Student: A lone aspartate sits among the largely nonpolar residues of this site on the DUF6362 domain-containing protein from Lentibacter algarum.

The target is: MGDEWTRATVADRLDLAADVMRSMPPVRPQGYVSAWPEYVSTFADQVGQEPRMKKPLPSPRMITQADEAMLWLRWVDKDIGEILWARANRKAWKGICWAHGVSRATASRRHEYGLAVVVWRLNGRTVPRKRSMDYVIQRTA

The starting minibinder, of 83 residues, is: SKKKKTKKEKEEEEFLKAAERLYGFMLQGTGVKSDSGKPLNEIEDEEEFKAALKKFNDEGWPIIEGLDMLKKYYKKNVEKQEQ

In silico complex, binder last:
């Protein structure tokens, strides 16, 4: 009973994955023009600093948990997966709406739907193809 | 001869494959792609994956160095915990 997935716990694992990605050894090439998302630029700024303290790398468990969460994004449509990942990286709704050409209400609903799809799949359920987004969302916690 | 490819060796392999896929996802955000147009985290064929890693390293994305740092860090932390 204590191991059922919810939309909140799925979102937490995506947040963990974003944190792990920021803590990974940097792979920015020499002299490249930044094409990274904003959170990666912050991470890259730390790469050029002289460390005063040893920077911790993510543990193997954190890395495998992040990998698992990244695989969940394959279960949703690409546009929805991009919204999930953007929110895991704390991107503002305004930027997401502009990137996807949708209202905030639509983007928020797609975000909730994406989380719900992952919850359905993790709880061993098949996402019905002929039901609304509301139907899928309302049957998750 | 002793062929104890142990639980530790399997755990290390799993951990490093996970790290490779995370780097692939990270590179997906940069637009860097394999010859087939797939990011590293979507390549399932081992030979295609190895070719993509080499291509990315040749293009200045030091993924192999990042994996080596994680491997060394993991071994250091495992030894510390087991003492």
């Amino acid at each position: 009973m204590g191991d059922e997935w919810t939309r909140a716990t799925v979102a937490d694992r995506l947040d963990l994955a974003a944190d792990v990605m920021r803590s990974m050894p940097p792979v920015r090439p020499q002299g490249y023009v930044s094409a990274w998302p904003e959170y990666v630029s912050t991470f890259a700024d730390q790469v050029g600093q002289e460390p005063r303290m040893k920077k911790p790398l993510p543990s193997p468990r954190m890395i495998t948990q992040a990998d698992e969460a990244m695989l969940w994004l394959r279960w949703v449509d690409k546009d929805i997966g991009e919204i999930l990942w953007a929110r895991a990286n704390r991107k503002a709704w305004k930027g997401i709406c502009w990137a996807h050409g949708v209202s905030r209400a639509t983007a928020s609903r797609r975000h909730e739907y994406g989380l719900a799809v992952v919850v359905w799949r993790l709880n061993g359920r098949t996402v019905p193809r002929k039901r609304s987004m509301d139907y899928v969302i309302q049957r998750t916690a | 001869s002793k062929k104890k490819k142990t639980k530790k060796e399997k755990e290390e392999e799993e951990f490093l494959k996970a790290a490779e896929r995370l780097y692939g996802f990270m590179l997906q955000g940069t637009g860097v792609k394999s010859d087939s147009g797939k990011p590293l985290n979507e390549i399932e064929d081992e030979e295609e994956f190895k070719a993509a890693l080499k291509k990315f390293n040749d293009e200045g994305w030091p993924i192999i160095e990042g994996l080596d740092m994680l491997k060394k860090y993991y071994k250091k932390n495992v030894e510390k915990q087991e003492q």

How do they meet?

Tutor: That aspartate, target Asp67, forms a salt bridge with Arg21 in the binder's first helix. The binder's third helix and the loop before it lie against the target's proline-rich loops. All structures and binding outcomes here are computational estimates, and none has been measured. Each round mutates the parent sequence, meaning the best design so far.

Student: Does the variant with I64L, G66V, Y74M and N77H lose or gain affinity?

Tutor: It is predicted to lose a great deal. All four mutations are in helix 3, where Tyr74 rests on target Pro60, Gly66 grazes target Pro25, and the others make no steady contact. The variant has no reliable pose, and no single mutation can be blamed.

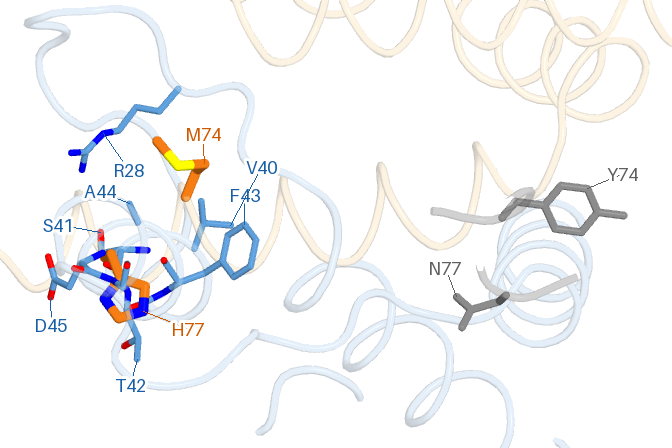
N77H and Y74M are overlaid on the earlier pose, with old side chains gray, new ones orange, and target residues including Arg28 and Phe43 blue. Dashes in these pictures mark polar contacts in a single prediction; the text follows the consensus of the predictions, so the two can differ.

Student: Does A18Y disrupt association with the target?

Tutor: Yes, modelled association is severely disrupted. Binder Ala18, in helix 1, sits against target Thr64 and Asp67. Tyrosine yields no credible complex, perhaps because a space suited to a methyl group cannot take a ring.

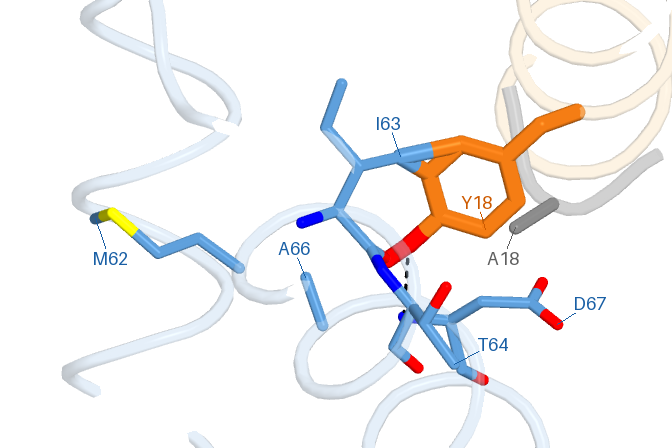
A18Y is shown with target Ile63, Thr64 and Asp67.

Student: Should I expect M26Y to leave binding intact, or change it?

Tutor: Expect a change, much for the worse. Binder Met26, in helix 1, nestles among target Met21, Met24 and Trp36. No clear pose emerges with tyrosine, whose rigid ring may fit poorly where flexible methionine can adapt.

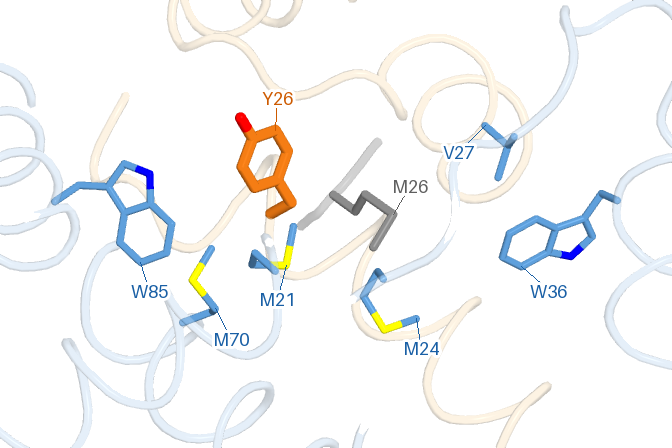
M26Y is shown with target Met21, Met24 and Trp36.

Student: What would Y23F, M26Y, E42P and L70F do to binding strength?

Tutor: They are predicted to weaken it greatly. Y23F removes the hydroxyl from a helix 1 tyrosine that hydrogen-bonds to the backbone of target Pro25. L70F enlarges a helix 3 residue touching target Met24, Pro25 and Ile63, while E42P alters a loop position without steady contact. The new contacts are uncertain, and M26Y is already harmful alone.

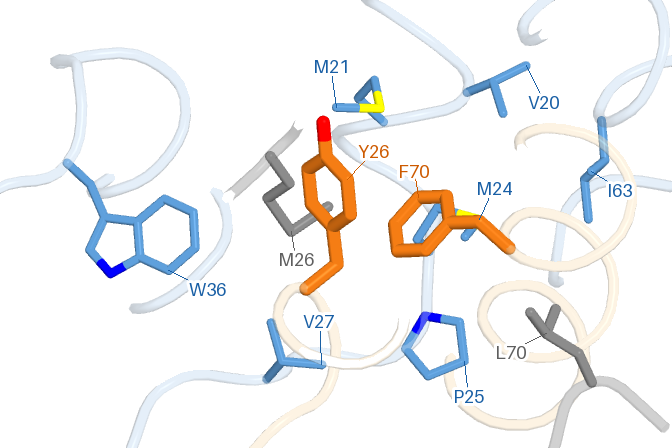
M26Y and L70F are overlaid on the earlier pose near target Met21, Met24, Pro25 and Ile63.

Student: Gain, loss or no change from A18F, L27V, N41S and K76Y?

Tutor: A large predicted loss, with no dependable pose. Binder Leu27 and Lys76 lack steady contacts, and its Asn41 only brushes target Arg74. Another ring facing target Thr64 and Asp67 makes A18F my suspect, though it is not isolated.

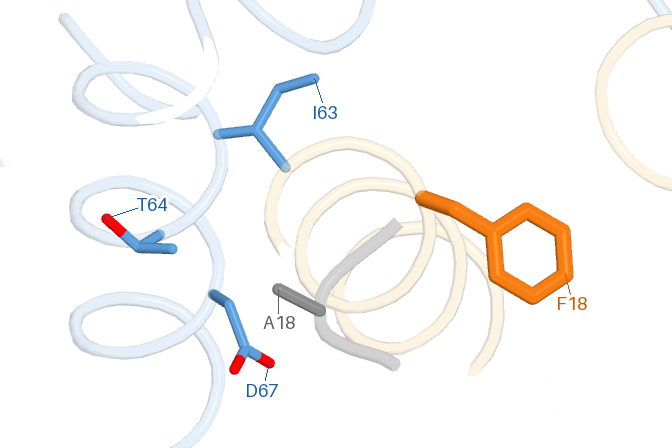
A18F is overlaid on the earlier pose beside target Ile63, Thr64 and Asp67.

Student: Does Y23D lose or gain affinity relative to the parent sequence?

Tutor: It loses heavily in the prediction. Binder Tyr23 lies against target Met24 and Val27 besides making its hydrogen bond. Aspartate gives no settled complex, plausibly because it is too short and brings charge to a nonpolar patch.

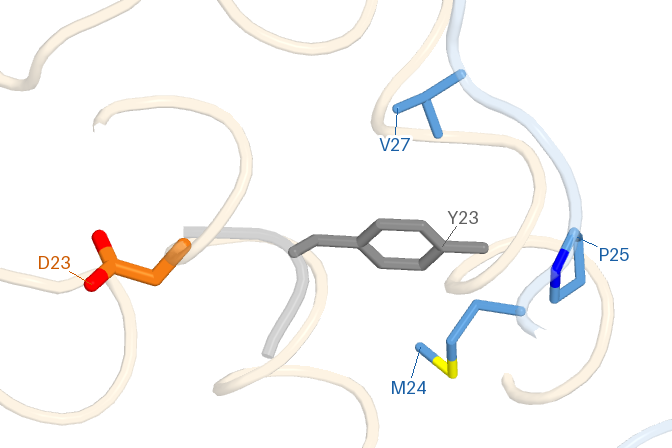
Y23D is overlaid on the earlier pose with target Met24, Pro25 and Val27.

Student: Does E42F disrupt the binder's association?

Tutor: Yes, predicted association suffers badly, and the binder cannot be placed reliably. Its loop residue Glu42 has no steady target contact to lose, so the contacts do not explain this.

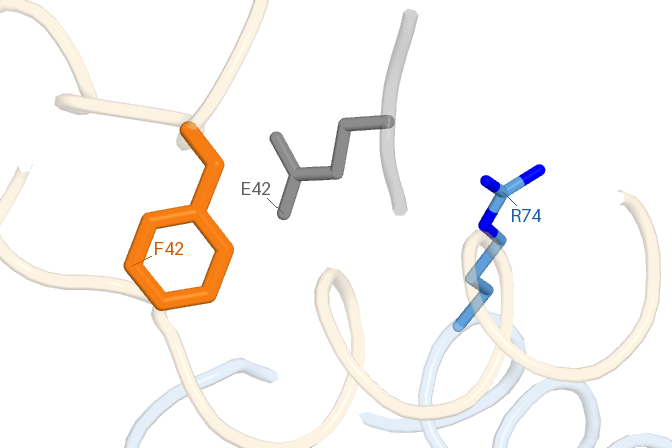
E42F is overlaid on the earlier pose near target Arg74.

Student: Should E20I, G66I, L70M and N77E leave binding intact, or change it?

Tutor: They change predicted binding, much for the better, and this becomes the parent sequence. In helix 3, Ile66 reaches target Val27, whereas glycine only skimmed target Pro25. Binder Met70 keeps target Met24 and Pro25 but gives up Ile63, and binder Glu77 gains target Pro60. Binder Ile20 makes no steady contact.

Elsewhere, binder Leu27 now meets target Val27, binder Tyr73 hydrogen-bonds to the backbone of target Pro58, and binder Leu22 leaves target Met24. Better nonpolar cover of Val27 may help, but the four mutations share the credit.

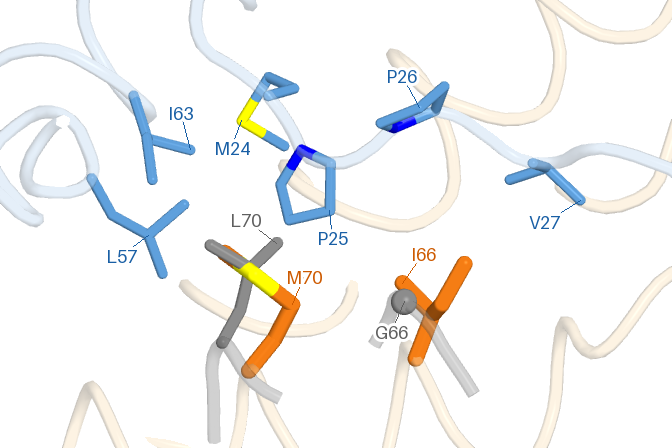
L70M and G66I are shown with target Met24, Pro25, Val27 and Ile63.

Student: What would you expect from F25R, G31Y, M69E and E77A?

Tutor: I expect much weaker binding. Phe25, in helix 1, lies against target Met21, Met70 and Trp85. Binder Met69 and Glu77 touch target Pro25 and Pro60 respectively, while its Gly31 has no steady partner. Placing charges on two nonpolar contacts is a likely cause, though no trustworthy pose confirms it.

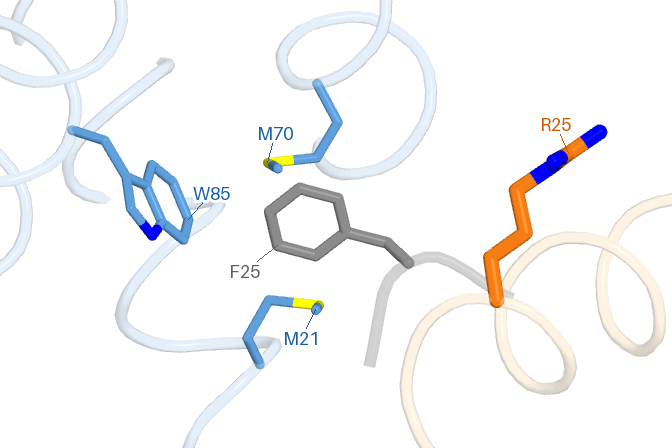
F25R is overlaid on the earlier pose with target Met21, Met70 and Trp85.

Student: Gain, loss or no change from Y23H, L27E, E42N and Y73V?

Tutor: A large computed loss, leaving the pose unresolved. Valine probably cannot replace binder Tyr73, which contacts target Leu57 and Pro60 and bonds to the Pro58 backbone. Y23H and L27E make the surroundings of target Val27 more polar, and E42N alters a glancing contact with target Arg74. Any could contribute.

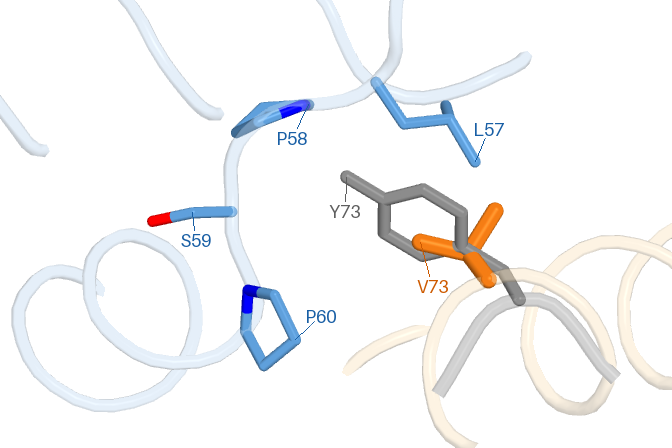
Y73V is overlaid on the earlier pose along target Leu57 through Pro60.

Student: Does the W61Y variant lose or gain affinity?

Tutor: It gains predicted affinity, and the mutation joins the parent sequence. In the binder's loop, Trp61 touches target Val27, Arg28 and Pro29, and tyrosine keeps Val27 and Pro29. The smaller ring may sit more comfortably, but the contacts alone do not explain the gain.

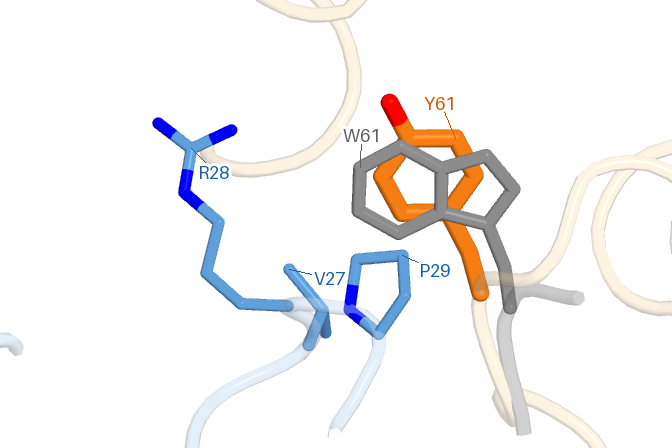
W61Y is shown with target Val27, Arg28 and Pro29.

Student: Do A18W, Y23F, N41D and G60A disrupt association?

Tutor: Yes, severely, according to the prediction. A18W again puts bulk against target Thr64 and Asp67, and Y23F again deletes the hydroxyl. The two loop mutations alter faint contacts with target Arg74 and Val27 through Pro29. No convincing pose remains, and the effects cannot be separated.

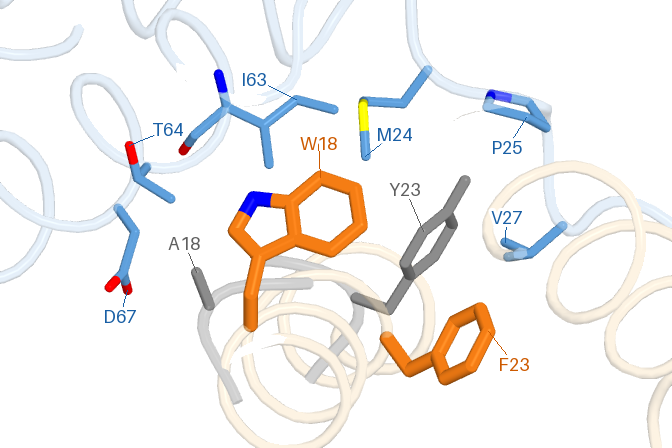
A18W and Y23F are overlaid on the earlier pose with target Met24, Pro25, Thr64 and Asp67.

Student: Should I expect G24E, Y61W, P62I and M70F to leave binding intact, or change it?

Tutor: Expect it to become far worse. Y61W undoes a gain, and M70F sets a rigid ring where methionine meets target Met24 and Pro25. Binder Gly24 has no steady contact and its Pro62 hardly reaches target Val27, but replacing them might alter the binder's shape. The variant's own contacts are unclear.

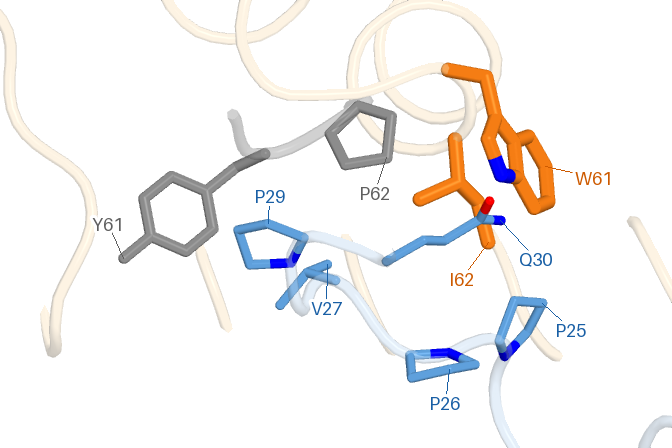
Y61W and P62I are overlaid on the earlier pose near target Pro25, Val27 and Pro29.

Student: What would F15Y, A18D, L22Q and L27V do to binding, if anything?

Tutor: They are expected to weaken it sharply. All lie in helix 1, where Phe15 meets target Pro60 and Ile63, Leu22 meets target Met21, Ala66, Asp67 and Met70, and Leu27 meets target Val27. There is no firm pose, but this face becomes more polar, and the new aspartate may repel target Asp67.

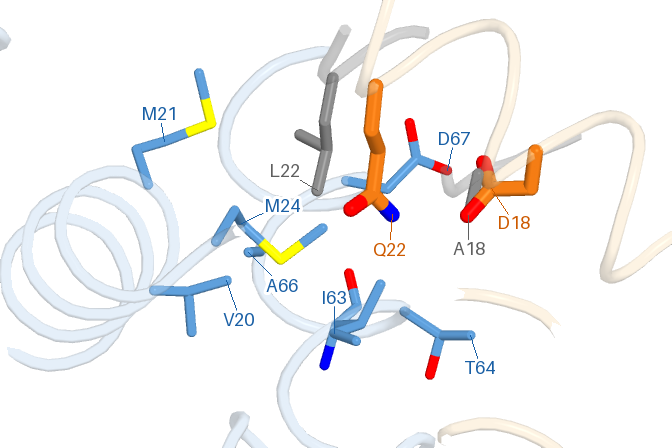
L22Q and A18D are overlaid on the earlier pose with target Met21, Thr64, Ala66 and Asp67.

Student: Gain, loss or no change from L22H?

Tutor: A predicted loss, though smaller than in the previous round. Histidine hydrogen-bonds to target Asp67 and trades target Met21, Ala66 and Met70 for Met24, Trp36 and Ile63. The pose shifts, moving binder Phe15 from target Pro60 to Leu57, and binder Ala18 from target Thr64 and Asp67 to Pro60 and Ile63. The new bond apparently cannot repay the disturbed packing.

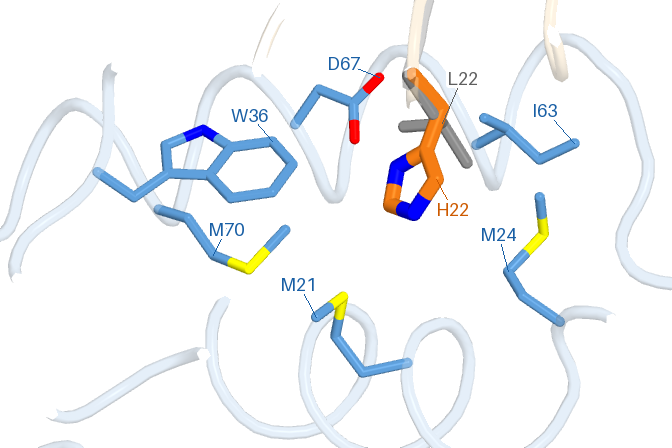
L22H is shown with the old binder overlaid on the new pose, beside target Met24, Trp36, Ile63 and Asp67.

Student: Does the variant with F15W, A19V, F49M and I63L lose or gain affinity?

Tutor: It gains modelled affinity, and all four are kept. Binder Trp15 retains target Pro60 and Ile63 and adds a hydrogen bond to the Pro60 backbone, which phenylalanine's ring cannot donate. Binder Leu63, in helix 3, now meets target Val27. The binder's Val19 only grazes target Met24 and Ile63, and its Met49, in helix 2, has no steady contact.

A backbone hydrogen bond also appears between binder Asn41 and target Arg74, while binder Ala18 and Arg21 lose target Thr64 and Leu71 respectively. No one mutation can claim the gain.

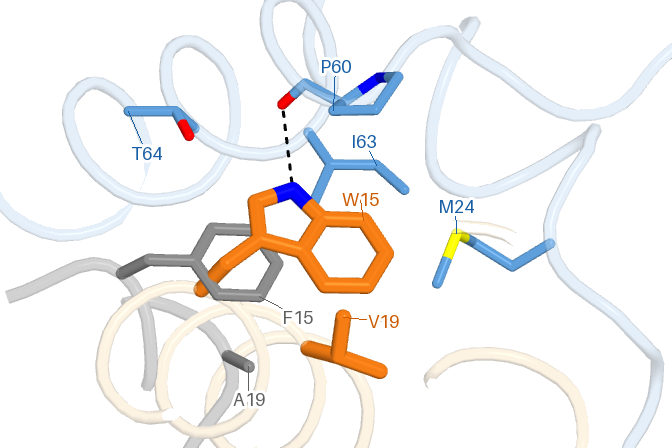
F15W and A19V are shown with target Met24, Pro60, Ile63 and Thr64.

Student: Which design is best overall?

Tutor: The one carrying F15W, A19V, E20I, F49M, W61Y, I63L, G66I, L70M and N77E. It is predicted to bind far better than the start, with a confidently modelled interface.

Its sequence is: SKKKKTKKEKEEEEWLKAVIRLYGFMLQGTGVKSDSGKPLNEIEDEEEMKAALKKFNDEGYPLIEILDMMKKYYKKEVEKQEQ

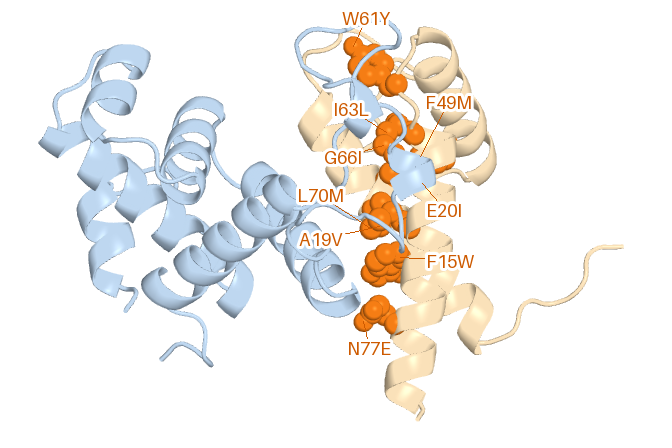
The whole final complex has the target pale blue and the binder pale orange, with side chains that differ from the start as orange spheres.

Student: What does this target want from a binder?

Tutor: The predictions favor a mostly nonpolar face with a few well-placed polar bonds. On binder helix 1, that means Trp15 at target Pro60, a small Ala18 and a positive Arg21 at target Asp67, and Tyr23 bonding to the backbone of target Pro25. Hydrophobic Leu22 and Phe25 and flexible Met26 complete that face, around target Ala66 and the nearby methionines.

They also favor surrounding target Val27 with binder Leu27, Tyr61, Leu63 and Ile66, resting binder Met70 on target Pro25, and lining target Leu57 through Pro60 with binder Tyr73, Tyr74 and Glu77. Of the retained mutations, only W61Y is supported on its own.

They disfavor a large ring at binder position 18, polar replacements at 22, aspartate at 23, tyrosine at 26 and, for unclear reasons, phenylalanine at 42.